# Shaping an antibody against the acetylase RimI

The starting design is an antibody Fv lying across strands and loops of RimI, a ribosomal protein S18 acetylase from Pseudomonadota.

Target: MDYELRPATFEDYPYCYRLTKRNMHELFYRHWGGWVPAEFRRGFVIKNISMVIIAGKRAGYLNVIKEPLPVYVANFQLSPAWQNRGIGTKLLNRLLATHSRDSIQLTTFEDNPAKRLYERMGFVVVEKNGMTVRMEKPPSKVSGSD

Starting design: VH: EVQLQESGPSLVKPSQTLSLTCSVTGDINYYFSWSWIRKFPGNKLEYMGYINFWGYTNYHPSLKSRISITRDTSKNQHYLQLSSVTTEDTATYYCANTPANYWGEGTLVTVSA VL: DIVLTQSPATLSVTPGDSVSLSCRASQSHTRRFHWYQQKSHESPRLLIKYADYLESGIPSRFSGSGSGTDFTLSINSVETEDFGMYFCQQRNPNRITFGGGTKLEIK

Predicted complex (target, then binder):
Amino acid sequence: MDYELRPATFEDYPYCYRLTKRNMHELFYRHWGGWVPAEFRRGFVIKNISMVIIAGKRAGYLNVIKEPLPVYVANFQLSPAWQNRGIGTKLLNRLLATHSRDSIQLTTFEDNPAKRLYERMGFVVVEKNGMTVRMEKPPSKVSGSD
Amino acid sequence: EVQLQESGPSLVKPSQTLSLTCSVTGDINYYFSWSWIRKFPGNKLEYMGYINFWGYTNYHPSLKSRISITRDTSKNQHYLQLSSVTTEDTATYYCANTPANYWGEGTLVTVSA
Amino acid sequence: DIVLTQSPATLSVTPGDSVSLSCRASQSHTRRFHWYQQKSHESPRLLIKYADYLESGIPSRFSGSGSGTDFTLSINSVETEDFGMYFCQQRNPNRITFGGGTKLEIK
């Protein structure tokens, strides 16, 4: 199943908000006592957001801050219907290839199932605070000069 | 571009609390951890601690009883407080992001009677 | 805690010399070693990241190498602008430590 990426518009905000809350609220309640709408709004900077489209419908989104370096994956969400089908892996591989010369960081809960995917892709834990971990993938080594 | 600037007193008396402010301007990544680092006379660097996006702090164990790092996200500022200072706390204090690829200019703080 | 030991403490050289600065970690860990330069009256500047990746804008006469517990910063043909302090840094989760520094000075 092929996906398409398009820039987000402000009309996508309710979709991204509801999807993220649905996917993450149990982890937030377990670790921090609940979902905080204002923090989601603060992180939703439209220029950083790409919508994942499958079969003409929204299937998820990426929130990637490219500057200032290091590259930061602020959010990476797929709808439940498209999870566990290898699409997340394809999207992450594309992201890693696009930014192979930069280090890439993200933060997740230690008990988030997605952490195992990040580890397989070469991310390692660089900060641990309670149940949150910041993970980092270093730049890919470029053989030869030029 | 990210710019960091430290501000606060340059002279503090022993037993007082040292209070510094880091102001961040430019293209701000709100998910950075923000840290304080100091350089002693004799050119030794010490990583003092950080505060992350979620508000968690992590401090150097030798400072744990005396240090507080806090933030005001609406002002893009983070703060260092170091209580019960002695002359051994005389140093140049820097704020930085993690992984410390952006640094402030540094501010010298002298602890003297 | 991982202790970083830099050697030598001071290195006196003539411009044009090639030099190596050593950083030894008290225990093995990932290659999350970084090298910083600090000239007089300046903030530290990142030179080398991840043991051997040159930071953008840093001259190619700088290079890094090493793994395990032993890491080296090399400067091929030292220039007068290179004199100053050099620090290694490592990161484990929640613990960032610096080496004691090497002063590179003119002979």
């Amino acid at each position: 199943m092929d996906y398409e990426l398009r820039p987000a518009t402000f009309e996508d905000y309710p979709y991204c908000y509801r999807l993220t809350k649905r996917n993450m609220h149990e982890l937030f309640y377990r670790h921090w006592g609940g979902w905080v709408p204002a923090e989601f709004r603060r992180g939703f900077v439209i220029k950083n957001i790409s919508m994942v489209i499958i079969a003409g419908k929204r299937a998820g989104y990426l929130n990637v801050i490219k500057e200032p370096l290091p590259v930061y994956v602020a959010n990476f969400q797929l709808s439940p219907a498209w999870q566990n089908r290898g699409i997340g892996t394809k999207l992450l591989n594309r992201l890693l290839a696009t930014h192979s010369r930069d280090s890439i960081q993200l933060t997740t809960f230690e008990d988030n199932p997605a952490k195992r995917l990040y580890e397989r892709m070469g991310f390692v834990v660089v900060e641990k605070n309670g149940m949150t971990v910041r993970m980092e993938k270093p730049p890919s080594k470029v053989s030869g000069s030029d | 571009e990210v710019q960091l600037q430290e501000s606060g007193p340059s002279l503090v008396k022993p037993s007082q609390t040292l209070s510094l402010t880091c102001s961040v301007t430019g293209d701000i990544n709100y998910y950075f951890s923000w840290s304080w680092i100091r350089k002693f006379p004799g050119n030794k660097l010490e990583y003092m601690g950080y505060i992350n996006f979620w508000g968690y702090t992590n401090y150097h164990p030798s400072l744990k009883s005396r240090i507080s790092i806090t933030r005001d996200t609406s002002k893009n500022q983070h703060y260092l407080q170091l209580s019960s200072v002695t002359t051994e706390d005389t140093a140049t204090y820097y704020c930085a992001n993690t992984p410390a690829n952006y640094w402030g200019e540094g501010t010298l703080v002298t602890v003297s009677a | 805690d991982i202790v970083l030991t830099q050697s030598p403490a001071t290195l006196s050289v003539t411009p044009g010399d090639s030099v190596s600065l050593s950083c030894r970690a008290s225990q093995s860990h990932t290659r999350r070693f970084h090298w910083y330069q600090q000239k007089s009256h300046e903030s530290p500047r990142l030179l080398i990241k991840y043991a051997d990746y040159l930071e953008s804008g840093i001259p190619s006469r700088f290079s890094g190498s090493g793994s395990g517990t032993d890491f080296t910063l090399s400067i091929n043909s030292v220039e007068t602008e290179d004199f100053g302090m050099y620090f290694c840094q490592q990161r484990n989760p929640n613990r960032i430590t610096f080496g004691g520094g090497t002063k590179l000075e003119i002979k």

Heavy-chain CDR-H1 and CDR-H3 cover the target's I65 to A74, while CDR-H2 reaches W32 and N129. Light-chain CDR-L2 follows E136 to K141, and CDR-L3 meets V125 and K128.

Numbering is sequential along each chain, and residues without a chain name belong to the target. All structures and outcomes here come from computation, not measurement.

## 1. Heavy-chain N52->L + Y102->F + light-chain Y50->E

Heavy-chain N52 grazes N129, heavy-chain Y102 hydrogen-bonds to the L69 backbone, and light-chain Y50 bonds to E136. What does replacing them do?

Predicted affinity falls sharply, and no reliable pose emerges. Glutamate beside E136 may be repelled, though any of the replacements could be responsible.

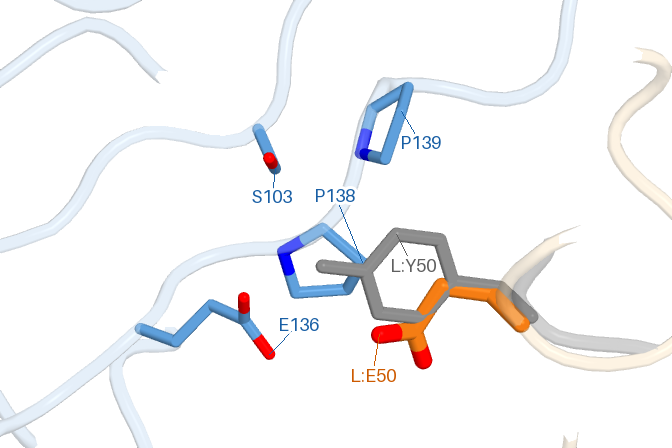
Light-chain Y50->E, laid onto the earlier pose near E136 and P138, with the old side chain gray, the new orange and target residues blue. Here and below, any dashes link polar atoms that lie close in one sampled model; the text follows the consensus of the predictions, so the two can differ.

## 2. Heavy-chain Y30->R + F32->L + N52->I

Heavy-chain Y30 rests on R42, heavy-chain F32 covers P68 to P70, and heavy-chain N52 skims N129. How do arginine and two aliphatic residues fare?

The variant badly underperforms in silico. Its placement is uncertain, so repulsion between the new arginine and R42 is only a guess.

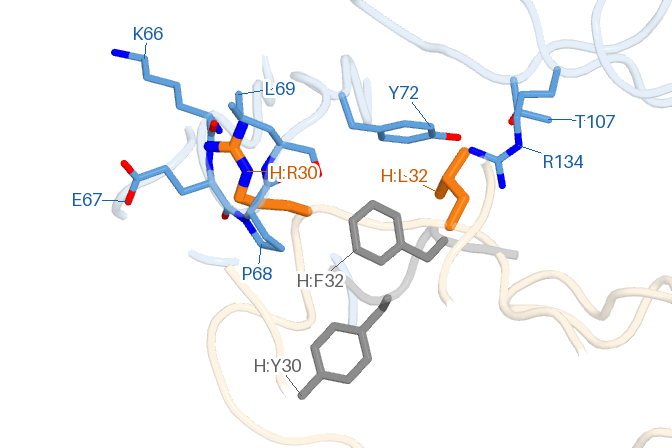
Heavy-chain F32->L + Y30->R, laid onto the earlier pose near P68, L69 and Y72.

## 3. Heavy-chain N29->M + F32->Y + light-chain Y53->Q

Heavy-chain N29 and F32 share P68, while light-chain Y53 lines P139 to K141. Which way does this combination go?

Predicted affinity drops steeply. With no dependable pose, contacts cannot explain why.

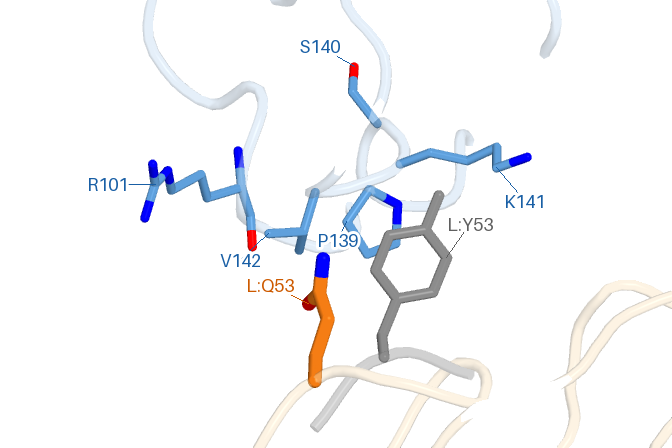
Light-chain Y53->Q near P139, S140 and K141.

## 4. Heavy-chain Y30->P + T57->A + light-chain R32->F

Heavy-chain Y30 leans on R42, heavy-chain T57 brushes N129, and light-chain R32, in CDR-L1, hardly reaches V124 to V126. What follows from making all three nonpolar?

Predicted affinity rises, and this becomes the running best. The proline and alanine make little contact, but the phenylalanine packs against V124, V126, E136 and P138. A ring probably suits this largely hydrophobic patch better than a charge.

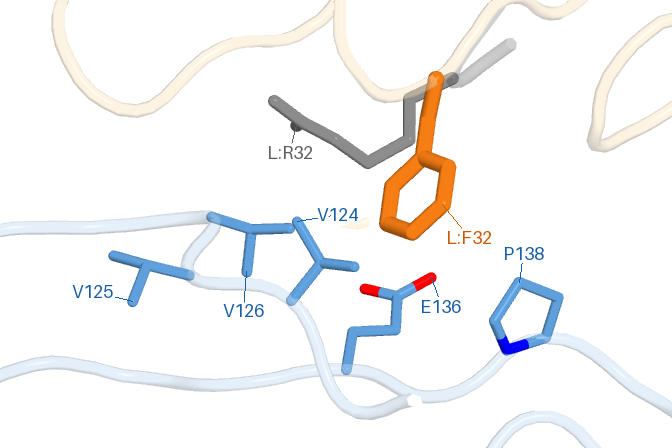
Light-chain R32->F beside V124, V126 and P138.

## 5. Heavy-chain N29->K + light-chain D52->A + P93->F

Heavy-chain N29 touches I65 and P68, light-chain D52 pairs with K141, and light-chain P93 sits on V125. How does the interface respond?

The variant underperforms in silico. Phenylalanine spreads along V125 to K128, but the pose shifts and the K141 salt bridge and the contact from heavy-chain 29 to I65 vanish, perhaps outweighing the added packing.

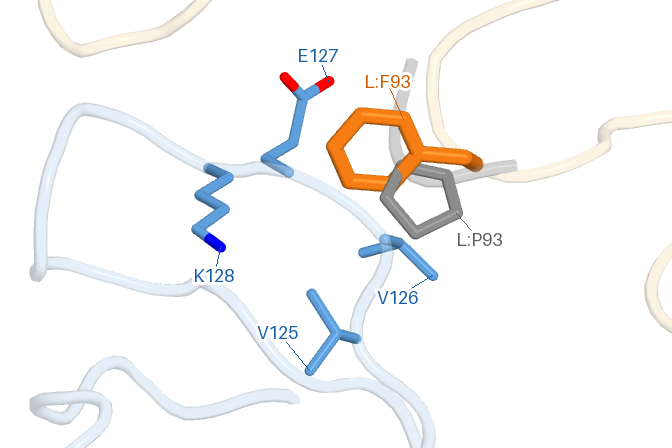
Light-chain P93->F along V125 to K128.

## 6. Heavy-chain S33->R + Y50->L + light-chain R91->F

Heavy-chain S33 hydrogen-bonds to E127 and R134, heavy-chain Y50 bonds to N129, and light-chain R91 forms salt bridges with E127 and E136. What if this network is rearranged?

Predicted affinity decreases greatly. The new arginine pairs with E127 but sits near the positive R134, while leucine and phenylalanine give up their predecessors' polar bonds. This charged surface probably needs closely matched partners.

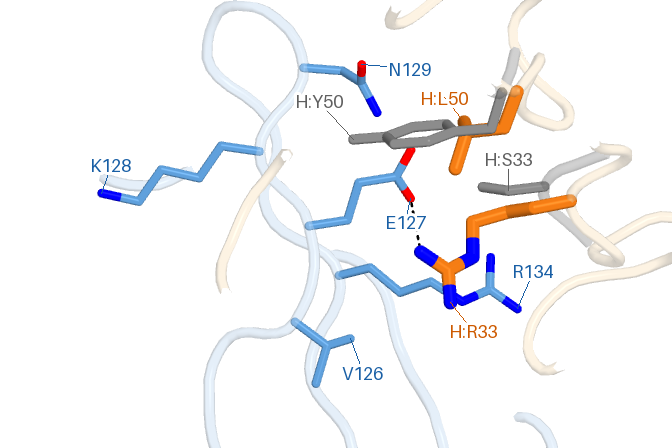
Heavy-chain S33->R + Y50->L around E127, N129 and R134.

## 7. Heavy-chain W54->F + light-chain Y50->L + Y53->W

Heavy-chain W54 packs against W32, light-chain Y50 now bonds to S103 and E136, and light-chain Y53 contacts R101 and P139. What comes of redistributing their bulk?

Predicted affinity falls. Phenylalanine keeps W32 and tryptophan extends to V142, but both tyrosines' hydrogen bonds disappear, a likely cost.

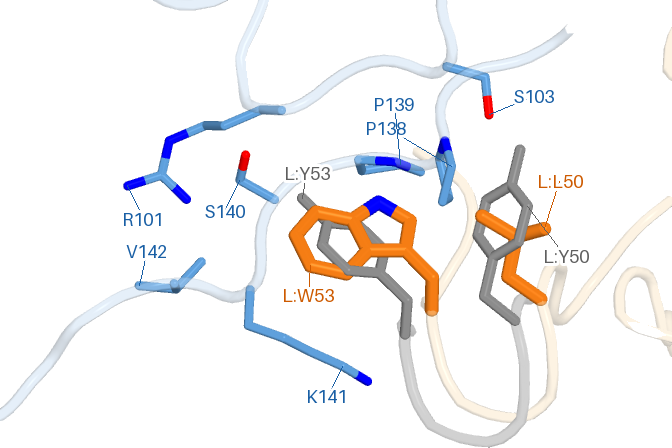
Light-chain Y53->W + Y50->L near S103, P138 and P139.

## 8. Heavy-chain F32->G + N52->S + W54->R

Heavy-chain F32 covers P68 and P70, heavy-chain N52 skirts E127 and N129, and heavy-chain W54 meets W32. What happens without the two aromatics?

The variant outperforms in silico, and all three replacements carry forward. Glycine makes almost no contact, serine settles against N129, and arginine still packs on W32, as does heavy-chain F53 now. Smaller side chains may let the loops seat better, though none is tested alone.

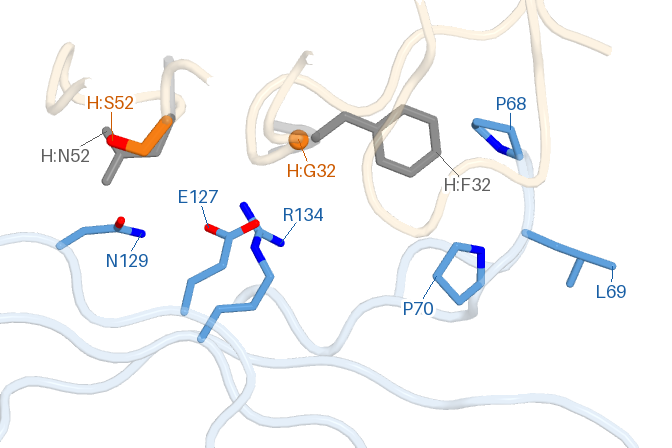
Heavy-chain F32->G + N52->S with P68, P70, N129 and R134.

## 9. Heavy-chain S33->N + Y50->W + light-chain R31->Q

Heavy-chain S33 bonds to E127 and R134, heavy-chain Y50 bonds to N129, and light-chain R31 lies on V124. How do other hydrogen-bonding residues compare?

Predicted affinity decreases, although these hydrogen bonds survive. Glutamine only grazes V124 and heavy-chain F53 leaves W32, so poorer packing may contribute.

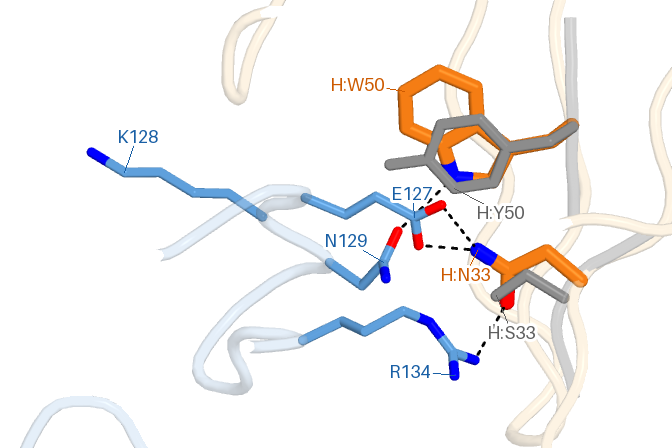
Heavy-chain Y50->W + S33->N facing E127, N129 and R134.

## 10. Heavy-chain Y31->R + S52->T + light-chain Y53->I

Heavy-chain Y31 nestles among I65, Y72 and A74, heavy-chain S52 touches N129, and light-chain Y53 bonds to the R101 backbone. Where does this set lead?

It underperforms the running best in silico. Threonine adds a bond to N129, but arginine misses A74 and isoleucine cannot bond to R101. The hydrophobic site around A74 probably prefers a ring.

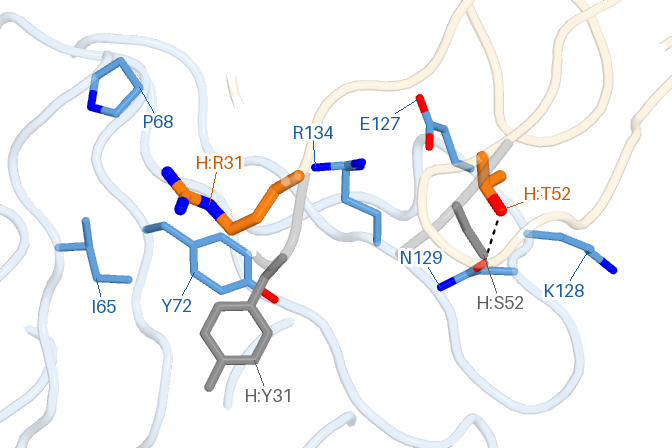
Heavy-chain Y31->R + S52->T with I65, Y72 and N129.

## 11. Heavy-chain Y31->G + F53->L + Y56->K

Heavy-chain Y31 covers I65, Y72 and A74, heavy-chain F53 meets W32 and T107, and heavy-chain Y56 lies over N129 and G130. What is the effect of removing these rings?

Predicted affinity plunges. Lysine retains N129, but glycine keeps only a backbone bond to R134 and leucine scarcely reaches Y72. Lost packing is the likely cause.

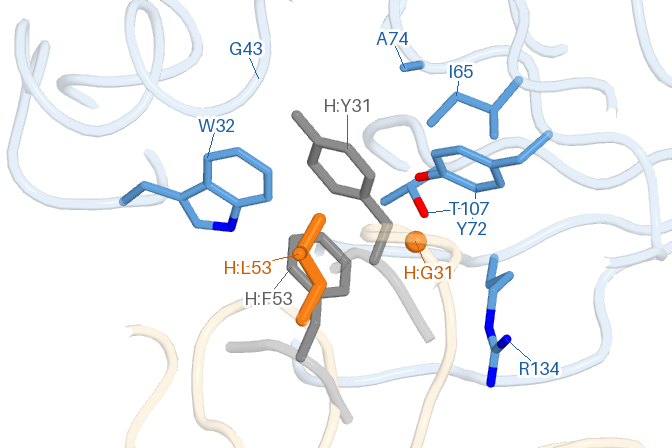
Heavy-chain Y31->G + F53->L near W32, I65, Y72 and T107.

## 12. Heavy-chain Y56->I + P99->Y + light-chain R31->K

Heavy-chain Y56 covers N129 and G130, heavy-chain P99 in CDR-H3 touches only P70, and light-chain R31 rests on V124. How does this trio perform?

Predicted affinity increases, giving a new running best. Isoleucine and lysine preserve the N129 and V124 contacts. The new tyrosine keeps P70, reaches E136 and hydrogen-bonds to S103, plausibly filling space that proline leaves open.

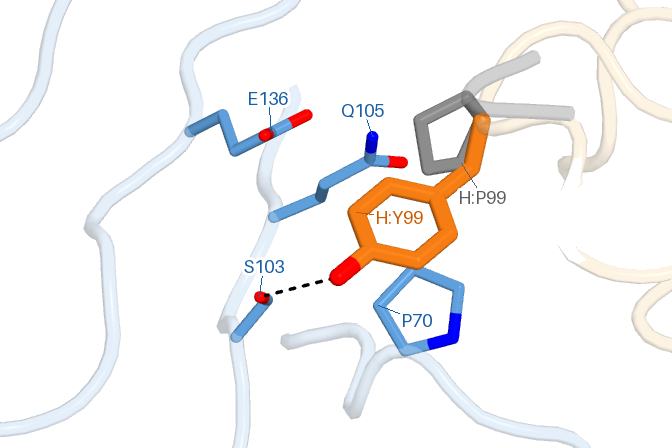
Heavy-chain P99->Y among P70, S103 and E136.

## 13. Heavy-chain R54->D + Y99->N + light-chain F32->Y

Heavy-chain R54 now engages both W32 and E39, heavy-chain Y99 spans P70, S103 and E136, and light-chain F32 covers V124, V126, E136 and P138. What do a reversed charge and added polarity bring?

Predicted affinity falls. Aspartate bonds to T132 and asparagine to Q105 and E136, but the E39 salt bridge goes and the new tyrosine packs only on the valines. The new bonds apparently do not compensate.

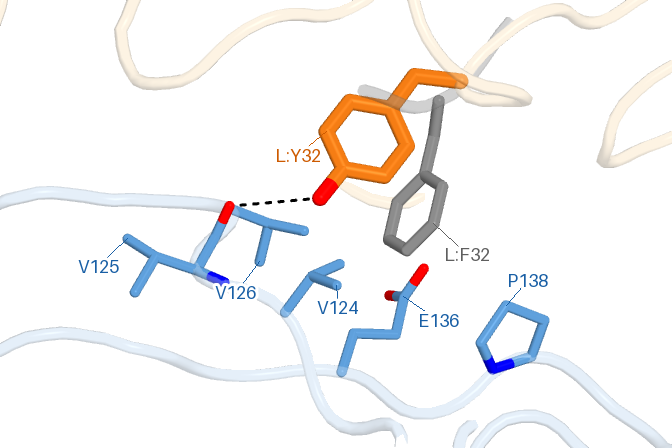
Light-chain F32->Y beside V124, V126 and P138.

## 14. Heavy-chain N29->R + P30->R + Y31->L

Heavy-chain N29 and Y31 share I65 and Y72, while heavy-chain P30 makes little contact. How does rewriting this stretch of CDR-H1 turn out?

The variant underperforms in silico by a wide margin. The pose moves, only the second arginine holds a contact, with I65, and leucine lands on P68. Leaving Y72 and A74 probably unseats the loop.

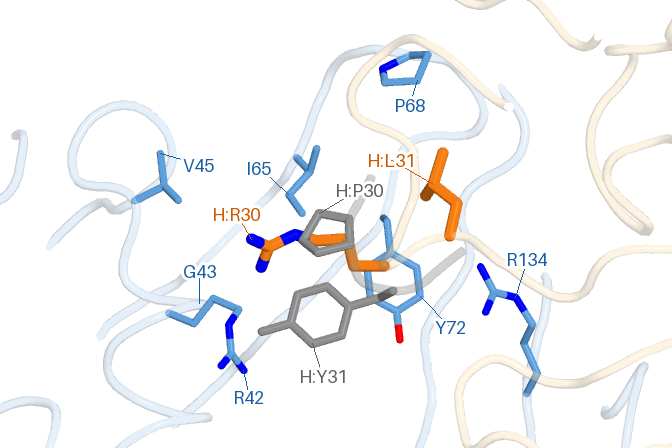
Heavy-chain Y31->L + P30->R near I65, P68 and Y72.

## 15. Heavy-chain D27->Q + Y50->M + light-chain N94->R

Heavy-chain D27 sits near the like-charged E67, heavy-chain Y50 bonds to N129, and light-chain N94 bonds to the K128 backbone. What is the net effect?

Predicted affinity decreases. Glutamine removes the like-charge pairing, but methionine only packs on E127 and arginine finds no stable partner. The lost hydrogen bonds likely matter more.

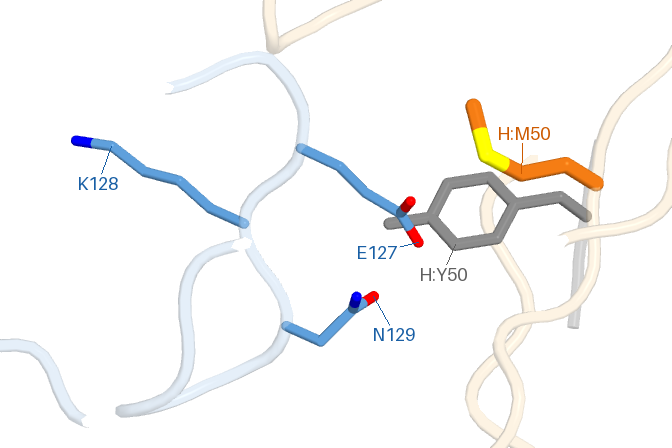
Heavy-chain Y50->M beside E127, K128 and N129.

## 16. Heavy-chain N29->V + light-chain Y50->V + Y53->V

Heavy-chain N29 touches I65, P68 and Y72, light-chain Y50 bonds to S103 and E136, and light-chain Y53 rests on P139. How do valines fare here?

Predicted affinity falls a long way. The heavy-chain valine keeps only I65. Both light-chain valines reach P139, but the S103 and E136 bonds vanish, as do heavy-chain bonds to E127, N129 and R134, suggesting a widely disturbed fit.

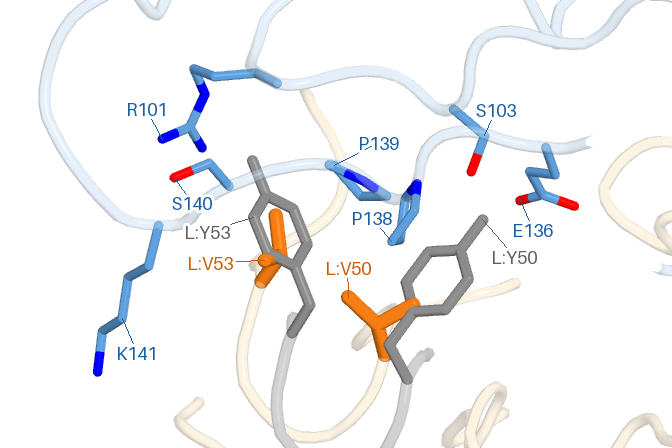
Light-chain Y50->V + Y53->V near S103, E136 and P139.

## What the target favors

Variant 12 is the overall best, with a confidently modelled interface and predicted affinity far above the start. It carries heavy-chain Y30->P + F32->G + N52->S + W54->R + Y56->I + T57->A + P99->Y and light-chain R31->K + R32->F.

Final design: VH: EVQLQESGPSLVKPSQTLSLTCSVTGDINPYGSWSWIRKFPGNKLEYMGYISFRGIANYHPSLKSRISITRDTSKNQHYLQLSSVTTEDTATYYCANTYANYWGEGTLVTVSA VL: DIVLTQSPATLSVTPGDSVSLSCRASQSHTKFFHWYQQKSHESPRLLIKYADYLESGIPSRFSGSGSGTDFTLSINSVETEDFGMYFCQQRNPNRITFGGGTKLEIK

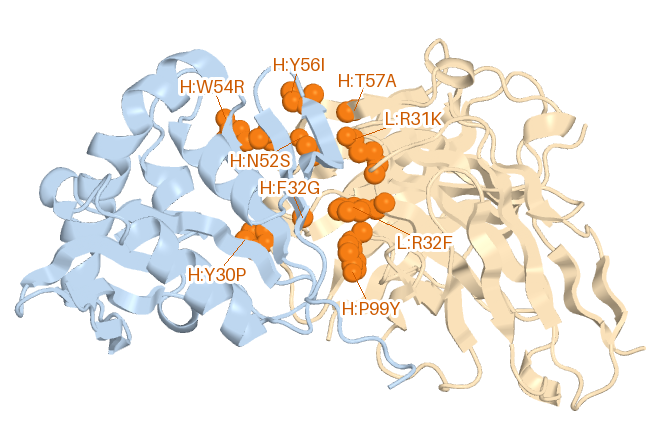
The final complex, with the target pale blue, the binder pale orange and side chains that differ from the start as orange spheres.

Replacements always come in groups, so each position's role is inferred. The predictions favor aromatic rings at heavy-chain 31 against I65, Y72 and A74, heavy-chain 53 against W32 and T107, and light-chain 32 against V124 and V126. Tyrosines that both pack and hydrogen-bond suit heavy-chain 50 and 99 and light-chain 50.

They also favor compact polar residues at heavy-chain 29 and 33 and light-chain 94, and opposite charges where heavy-chain R54 meets E39, light-chain R91 meets E136 and light-chain D52 meets K141. Heavy-chain 30, 32 and 52 can stay small.

The predictions argue against swapping the bonding tyrosines for aliphatic residues, stripping the ring from heavy-chain 31, or placing new like charges beside R134 or E136.